# Mutating a minibinder against a Mytilus chitin-binding domain protein

The target was a chitin-binding type-2 domain-containing protein from the mussel Mytilus, possibly just one domain of it.

Target sequence: MTIHSDQVVGLTSPRASNLHICTGFIGNLAGDIKVQIQLAGNDNYQTIIPTYTTITDTTENCGIKRVLKFWIGFTVAMYNATIRCRVTNGLHQDVSPIYSNSETLYLVSNDFCNQNYNGTIENRYHHPTTCHRFVTCVANLPYVTACASGLCFRLETDRCDFCSLVKTCP

Starting binder, 83 residues: MSEKEEMRKEAEEILKEIEKILEKGEVTEEDMHFVVQQLLRLMTNALEYPKMIAEAMKEKSSKNEKMKKLREILEEFMEKELN

The two are predicted to dock like this:
């Protein structure tokens, strides 16, 4: 069984969330996919309930395959936290839980847009900690978006481009 | 399946979520942020639409009216960019 959390998109203000996707097999016995978070500085993951979810189930020979798309409302406490998914079994209480890979969350301050305002109604900025994401300010609130895989945000062209063309990226 | 077909599927999912939000009768600030985030991700390469979103969000109107405007922007994007 493989559980895949697709794309970690950076964090925006506590009132915003990004899409996360877990794909995995939950079996035939009332299985589920749980979302877990490990706060920075904590040794343990805890289960959380996402703000928005969509579930797509497909019946296959070996059981039910679930695609779980979810959003989490983020708080400042979640800065540098990691998330993962866990498959649980319903009726038989498996002895070995199945976990997805972990993804680091990327949070920007609610004040990001005030601190970076350049006189336009809508504008895109470099993300403060990663070249692979950028911040869009809409009505003074920050929204983090990831570039397509392998690309870096290029401020000069206001779009994602080859990372070799972006001077501030490794 | 082409990139446009995948984007259209995502757009249709967002549209369904907007309709659910409007049907419950009270649009929350969390609903607004959720929808704006989804639209900005979908429209990364169509810079005119993020600007339209920003204008709609700065208007002095109710959250319900803003959500309806966001739906209109998405529908226009689907017709003009994804057909």
């Amino acid at each position: 069984m493989t559980i895949h959390s697709d794309q970690v998109v950076g964090l925006t203000s506590p009132r915003a969330s990004n899409l996360h996707i877990c794909t995995g097999f939950i079996g035939n016995l009332a299985g589920d996919i749980k979302v877990q978070i490990q706060l920075a500085g904590n040794d343990n993951y805890q289960t959380i309930i996402p703000t928005y979810t969509t579930i797509t189930d497909t019946t296959e020979n070996c059981g039910i395959k679930r695609v779980l798309k979810f959003w989490i409302g983020f708080t400042v406490a979640m800065y540098n936290a990691t998330i993962r998914c866990r498959v649980t079994n319903g009726l038989h209480q498996d002895v070995s839980p199945i976990y997805s890979n972990s993804e680091t969350l990327y949070l920007v301050s609610n004040d990001f847009c005030n601190q970076n305002y350049n006189g336009t109604i809508e504008n895109r900025y470099h993300h403060p900690t990663t070249c692979h994401r950028f911040v869009t300010c809409v009505a003074n609130l920050p929204y983090v978006t990831a570039c397509a895989s392998g690309l870096c945000f290029r401020l000069e062209t206001d779009r994602c481009d080859f990372c070799s063309l972006v001077k501030t990226c490794p | 399946m082409s990139e446009k077909e995948e984007m259209r599927k995502e757009a249709e999912e967002i549209l369904k979520e907007i309709e659910k939000i409007l049907e419950k009768g009270e649009v929350t600030e969390e609903d607004m942020h959720f929808v704006v985030q989804q639209l900005l991700r979908l429209m990364t390469n169509a810079l005119e639409y993020p600007k339209m979103i920003a204008e709609a969000m700065k208007e002095k109107s109710s959250k319900n009216e803003k959500m309806k405007k966001l739906r209109e922007i998405l529908e226009e994007f689907m017709e003009k960019e994804l057909n």

The target's site included the aromatics Y52 and W71, a largely hydrophobic stretch of strands bearing F134, T136, V138, L141 and Y143, and charged residues such as R15, E122, R124 and D158. The binder met it mainly with helices 2 and 3 and their connecting loop.

All structures and binding effects here were computed, and none was measured. Each variant was made from, and compared with, the best design so far, called the parent.

## E30D and Q38N

After E30D and Q38N, predicted affinity was about the same. Both mutations shortened a helix 2 side chain by one carbon. D30 lost the hydrogen bond E30 had made to target T51, and N38 gave up a faint contact with target L19 and W71. Neither contact seemed essential, and the starting design remained the parent.

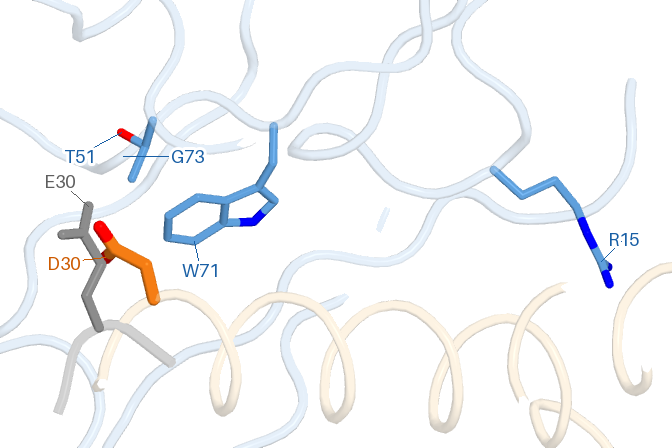
E30D near target R15, T51 and W71, with the old side chain gray, the new one orange and target residues blue. The close-ups each come from a single predicted structure, whose polar contacts are dashed; only those that persist from model to model count as bonds in the text.

## H33D, T44A and P50S

Swapping in H33D, T44A and P50S gave an about equally good binder in the model, so the parent stayed. In helix 2, D33 kept a hydrogen bond to target Y143 but lost the packing on R15 and L141. In the loop, A44 left target F134 while its backbone still bonded to R124. In helix 3, S50 added a hydrogen bond to target R124. Gains and losses may have cancelled.

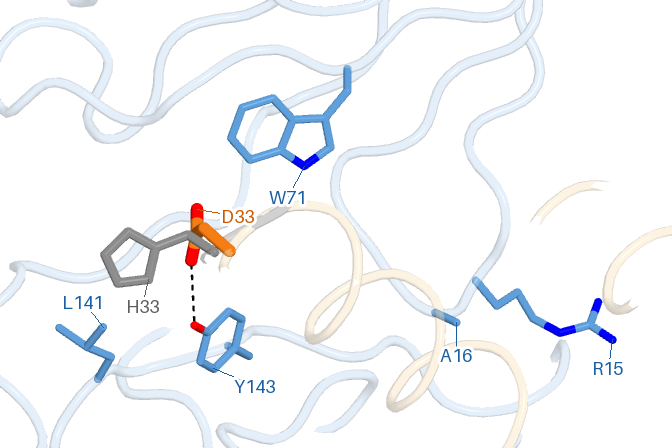
H33D beside target R15, L141 and Y143.

## E29Y and L40E

E29Y with L40E greatly weakened predicted affinity, and no reliable complex emerged. Both sat in helix 2, where E29 had formed a salt bridge with target R15 and L40 had packed against T136, V138 and Y143. Burying a carboxylate on that mostly nonpolar surface would be costly, although the lost salt bridge could also have mattered.

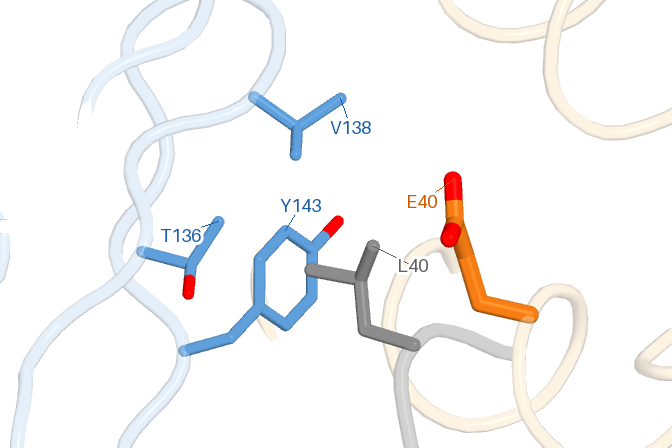
L40E beside target T136, V138 and Y143.

## F34A and K58E

F34A and K58E left the binder much weaker by prediction, with no dependable binding position. F34, in helix 2, had rested against target Y52 and W71, which alanine is too short to cover. K58, in helix 3, had packed on target I121 and A139, and glutamate reversed its charge near the acidic E122. Either mutation could have contributed.

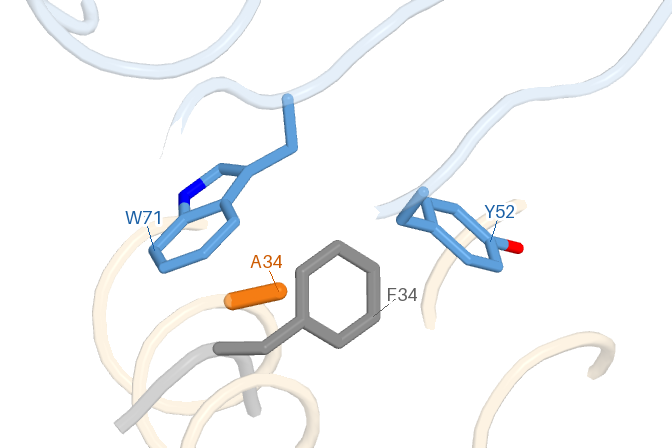
F34A beside target Y52 and W71.

## E17A and I53S

After E17A and I53S, computed affinity was far lower. E17, in helix 1, had only grazed target T54, as had I53, in helix 3, with V138. Both contacts vanished, the binder shifted, and its T44 lost the backbone bond to target R124. Such faint contacts hardly explain the drop; perhaps isoleucine had supported the binder's own helix packing.

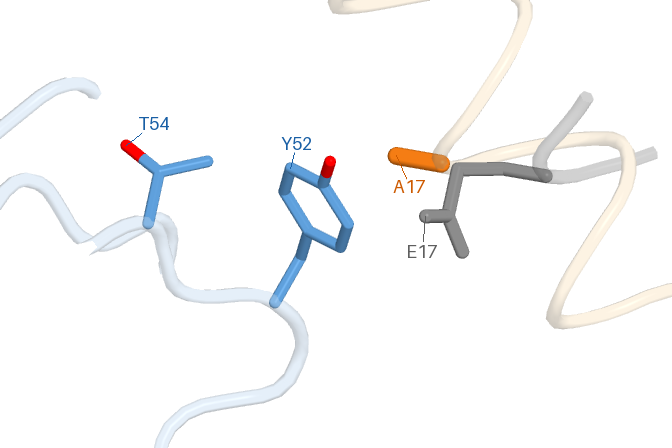
E17A near target Y52 and T54.

## F34N and M57I

Swapping in F34N and M57I gave a weaker predicted binder. The smaller, polar N34 still met target W71 but not Y52, while I57, in helix 3, packed on target A139 instead of V138. The binder moved, and its D31 lost a hydrogen bond to target Y52. A poorer fit at either patch was plausible.

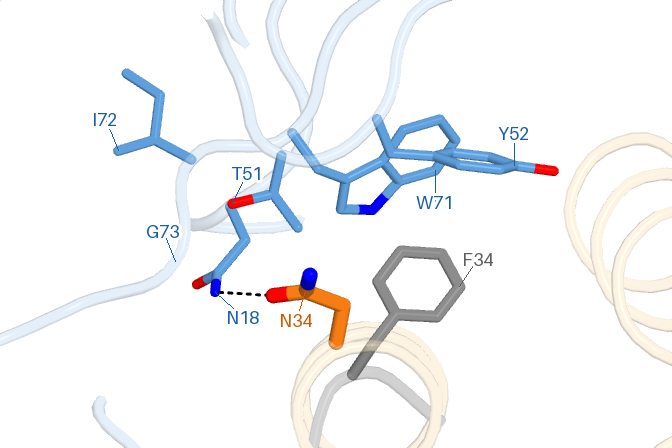
F34N beside target Y52 and W71.

## F34L and P50A

F34L with P50A sharply weakened modelled affinity and yielded no trustworthy complex. Leucine kept position 34 hydrophobic but lacked the flat ring that had met target Y52 and W71. P50 had only brushed target E122 and R124, though proline also restrains the backbone. Their effects could not be separated.

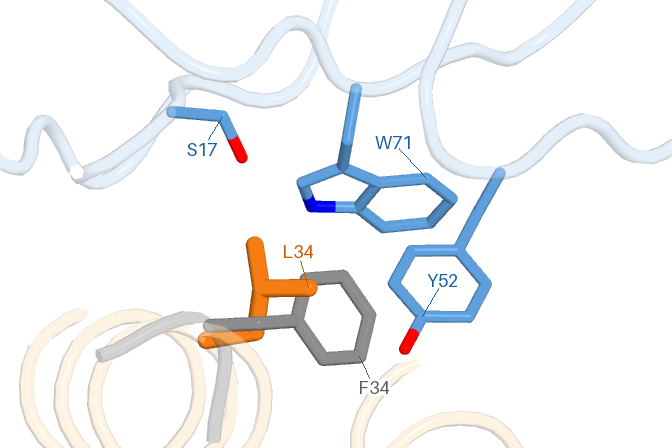
F34L near target Y52 and W71.

## F34L, Q37S and E55L

F34L, Q37S and E55L left the binder about equally good by prediction, and were not kept. In a shifted complex, L34 made no lasting target contact. S37 still packed on target Y143 but lost glutamine's hydrogen bond to the V144 backbone. L55, in helix 3, now grazed target I121. New bonds from the binder's M43 and P50 backbones to target R124 and N123, respectively, may have compensated.

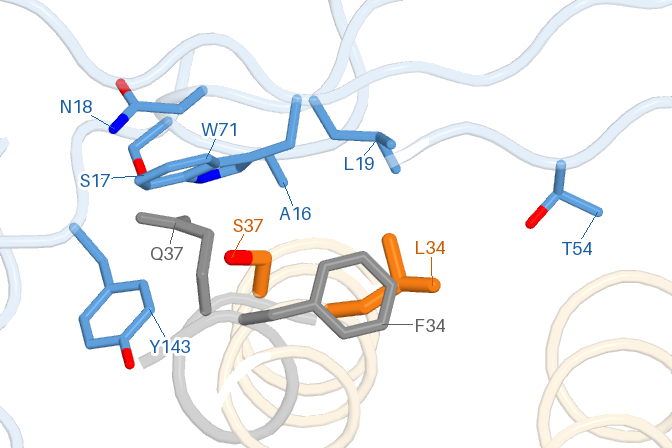
Q37S and F34L near target L19, W71 and Y143.

## H33Y and L47G

After H33Y and L47G, expected affinity was about unchanged, so the parent stayed. Y33 packed on target W71, L141 and Y143 and hydrogen-bonded to the P142 backbone, suggesting room for a larger ring. G47, in helix 3, lost leucine's light contact with target R124 and D158. Glycine's flexibility might have offset a gain at 33.

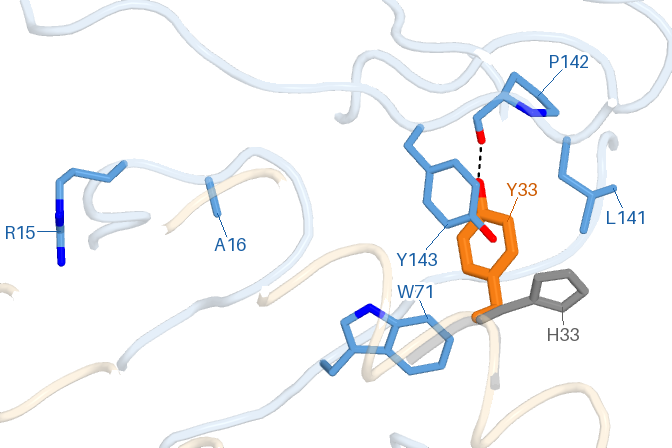
H33Y among target W71, L141, P142 and Y143.

## E29Q, F34I and P50I

Swapping in E29Q, F34I and P50I produced a far weaker predicted binder that could not be placed reliably. Q29 lacked the charge for a salt bridge to target R15, I34 replaced the ring against Y52 and W71 with a branched chain, and I50 added bulk near E122 and R124. No single cause could be assigned.

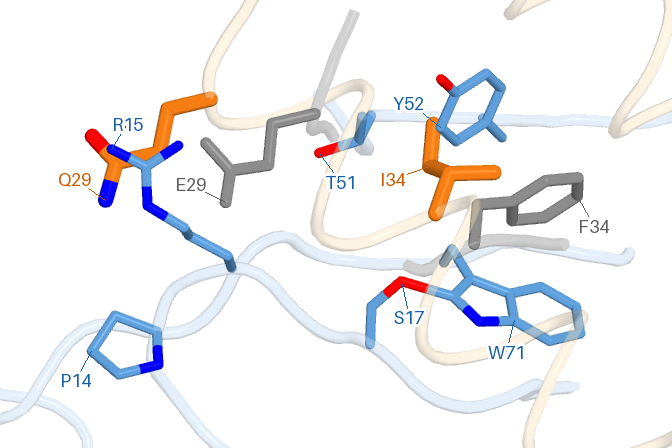
F34I and E29Q near target R15, Y52 and W71, with the variant laid onto the parent's pose.

## E17H and L40G

E17H with L40G greatly reduced computed affinity, leaving no credible binding arrangement. E17 had been marginal to the interface, whereas glycine removed the whole side chain that had covered target T136, V138 and Y143. Together with the L40E variant, this suggested that position 40 needed nonpolar bulk, though neither mutation was tested alone.

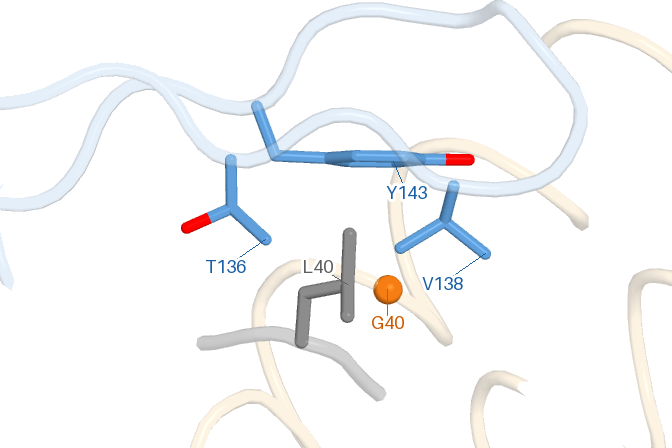
L40G beside target T136, V138 and Y143.

## F34G and E55F

F34G and E55F left the binder about as good in the prediction, and were not retained. G34 lost the contacts with target Y52 and W71, while F55 packed on I121, which E55 had not steadily reached. As in the E55L variant, a hydrophobic residue at 55 may have made up for the missing ring at 34.

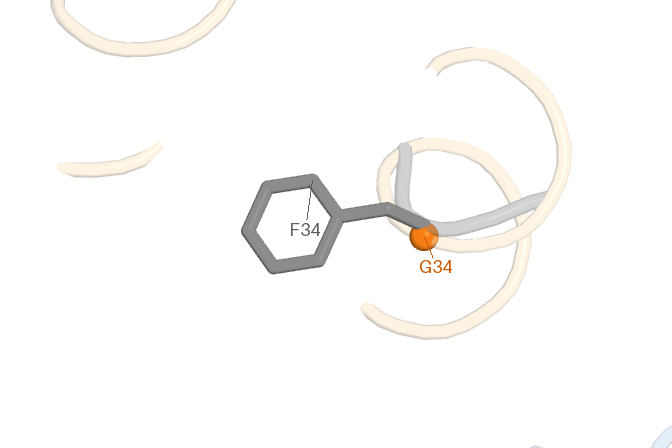
F34G, with the old binder laid onto the new pose and no target residue close enough to draw.

## H33Q and P50S

After H33Q and P50S, predicted affinity was higher, and this variant became the parent. Q33 kept the packing on target L141 and gained W71, but lost histidine's contacts with R15 and Y143. S50's hydroxyl bonded to target R124, and binder E10 and R41 picked up R15. P50S had appeared earlier without a net gain, so the benefit seemed to depend on the accompanying mutations.

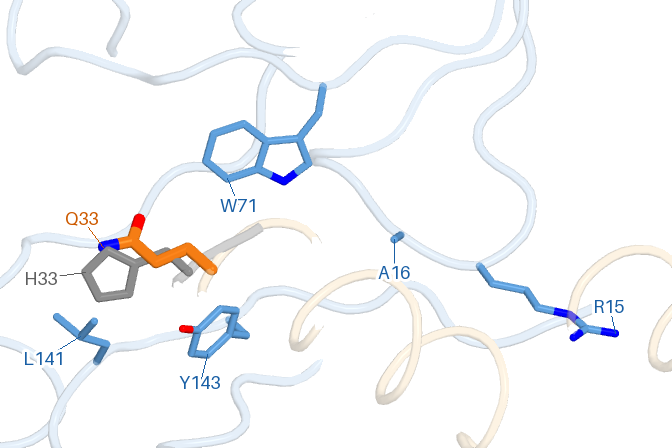
H33Q among target W71, L141 and Y143.

## E55R and K58E

Swapping in E55R and K58E made the modelled binder much weaker, with no convincing complex. Both helix 3 residues had only skimmed target I121, so lost packing explained little. Both variants carrying K58E fared very poorly, consistent with repulsion from target E122, but each carried another mutation too.

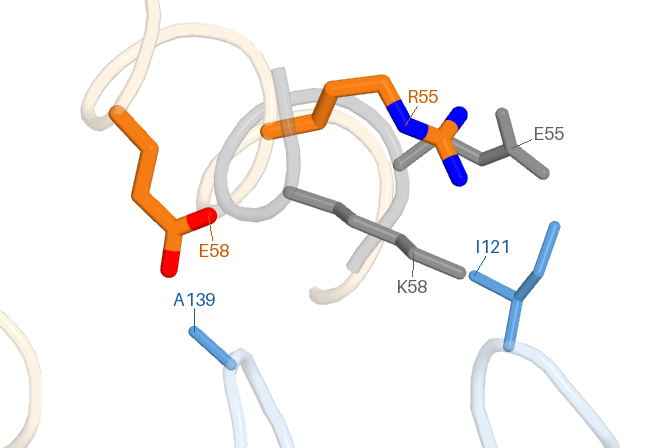
K58E and E55R near target I121 and A139, with the variant laid onto the parent's pose.

## L47P, K51R and A54L

L47P, K51R and A54L together improved predicted affinity and were carried forward. All lay in helix 3. P47 packed on target D158 and R159, where leucine had met R124 and D158. K51 had just reached target E122, but R51 formed salt bridges with both E122 and D158, as arginine's broad charged group allows. L54 packed on target N123 instead of E122. The salt bridges offered a plausible explanation, although their contribution was not isolated.

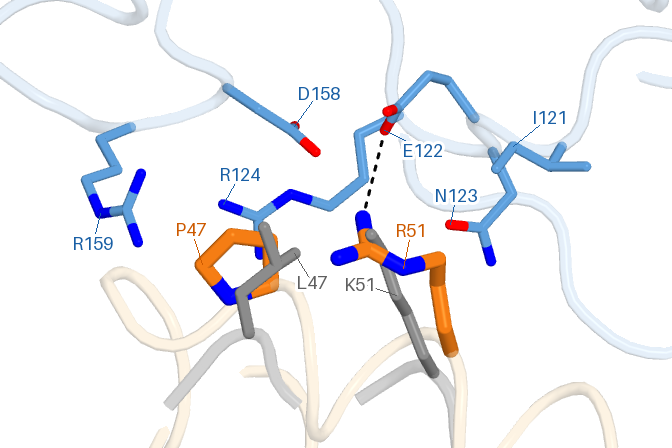
L47P and K51R near target E122, R124, D158 and R159.

## E17D and S50T

E17D and S50T left the binder weaker by computation, and were dropped. D17 gained a salt bridge to target K69. T50 packed on and hydrogen-bonded to target R124, which S50 had only lightly touched in this parent. However, binder Q33 lost target F74 and binder F34 lost target W71. The local gains may have cost a better fit elsewhere.

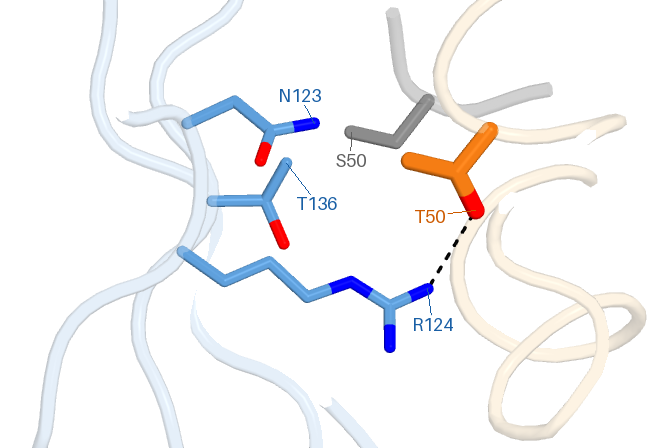
S50T beside target N123, R124 and T136.

## R41V and T44P

After R41V and T44P, modelled affinity was higher, and the variant became the parent. In helix 2, V41 lost arginine's hydrogen bond to target S17 but kept the backbone bond to R15 and packed on R15 and L19. In the loop, P44 gave up target R15 and C160 while keeping the F134 packing and backbone bond to R124. A compact nonpolar residue by L19 and a stiffer loop could both have helped.

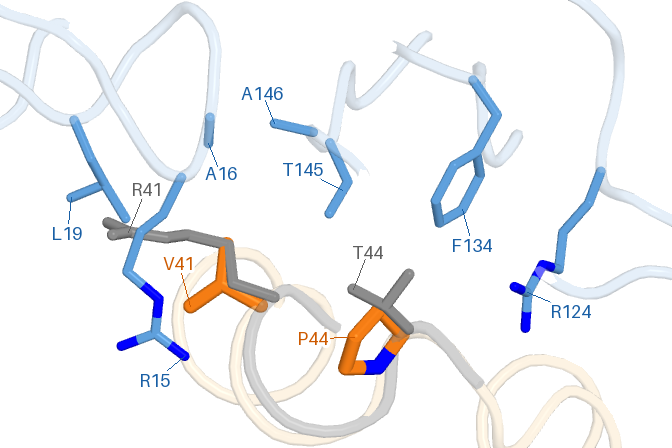
R41V and T44P near target R15, L19, R124 and F134.

## F34L and E48D

Swapping in F34L and E48D gave a weaker predicted binder, so the parent stayed. L34 touched target W71 but no longer Y52, and binder D31 lost its bond to Y52. In helix 3, D48 lost the salt bridge E48 had made with target R159. Both replacements probably lacked the necessary reach.

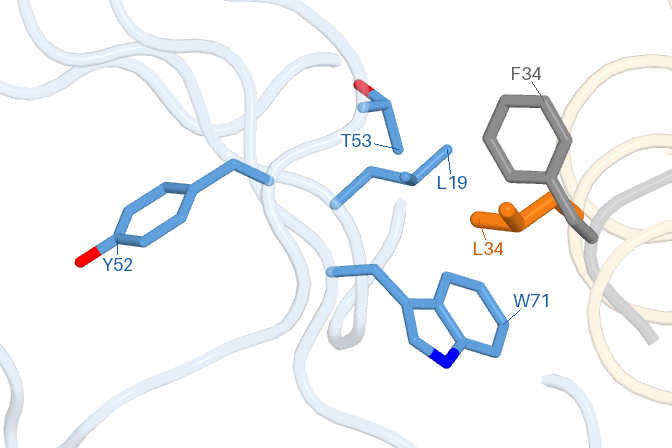
F34L beside target Y52 and W71.

## The best design and what the target favored

The best design carried H33Q, R41V, T44P, L47P, P50S, K51R and A54L. It was predicted to bind far better than the start, with a confidently modelled interface.

Final sequence: MSEKEEMRKEAEEILKEIEKILEKGEVTEEDMQFVVQQLLVLMPNAPEYSRMILEAMKEKSSKNEKMKKLREILEEFMEKELN

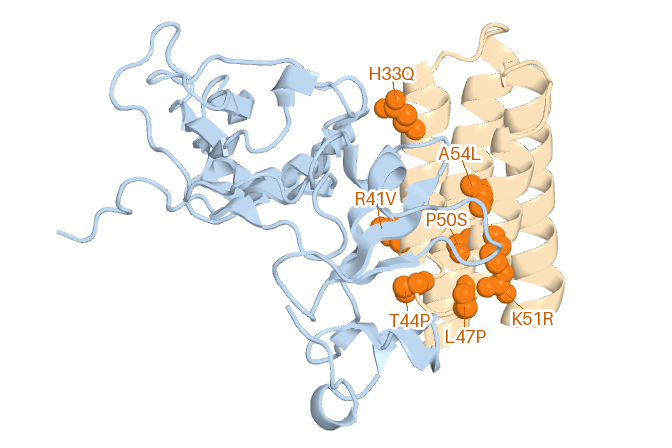
The whole final complex, with the target pale blue, the binder pale orange and the side chains that differ from the start as orange spheres.

The predictions favored a largely hydrophobic face on helix 2: L40 against target T136 and Y143, F34 against Y52 and W71, and V41 against L19. Replacing F34 was tolerated only alongside a hydrophobic residue at binder position 55. Position 33 accepted varied side chains, with the neutral Q33 meeting target W71 and L141 in the best design.

Beyond that helix, they favored combinations with prolines at binder positions 44 and 47, a small serine at 50, and hydrophobic I53, L54 and M57 facing the target around Y117 and V138. Long, complementary charged side chains paired binder R51 with target D158 and binder E48 with target R159.

The predictions argued against glutamate or glycine at binder position 40, glutamate at 58 and serine at 53, and for caution in removing the charge at 29. Since mutations always came in groups, each preference remained an inference.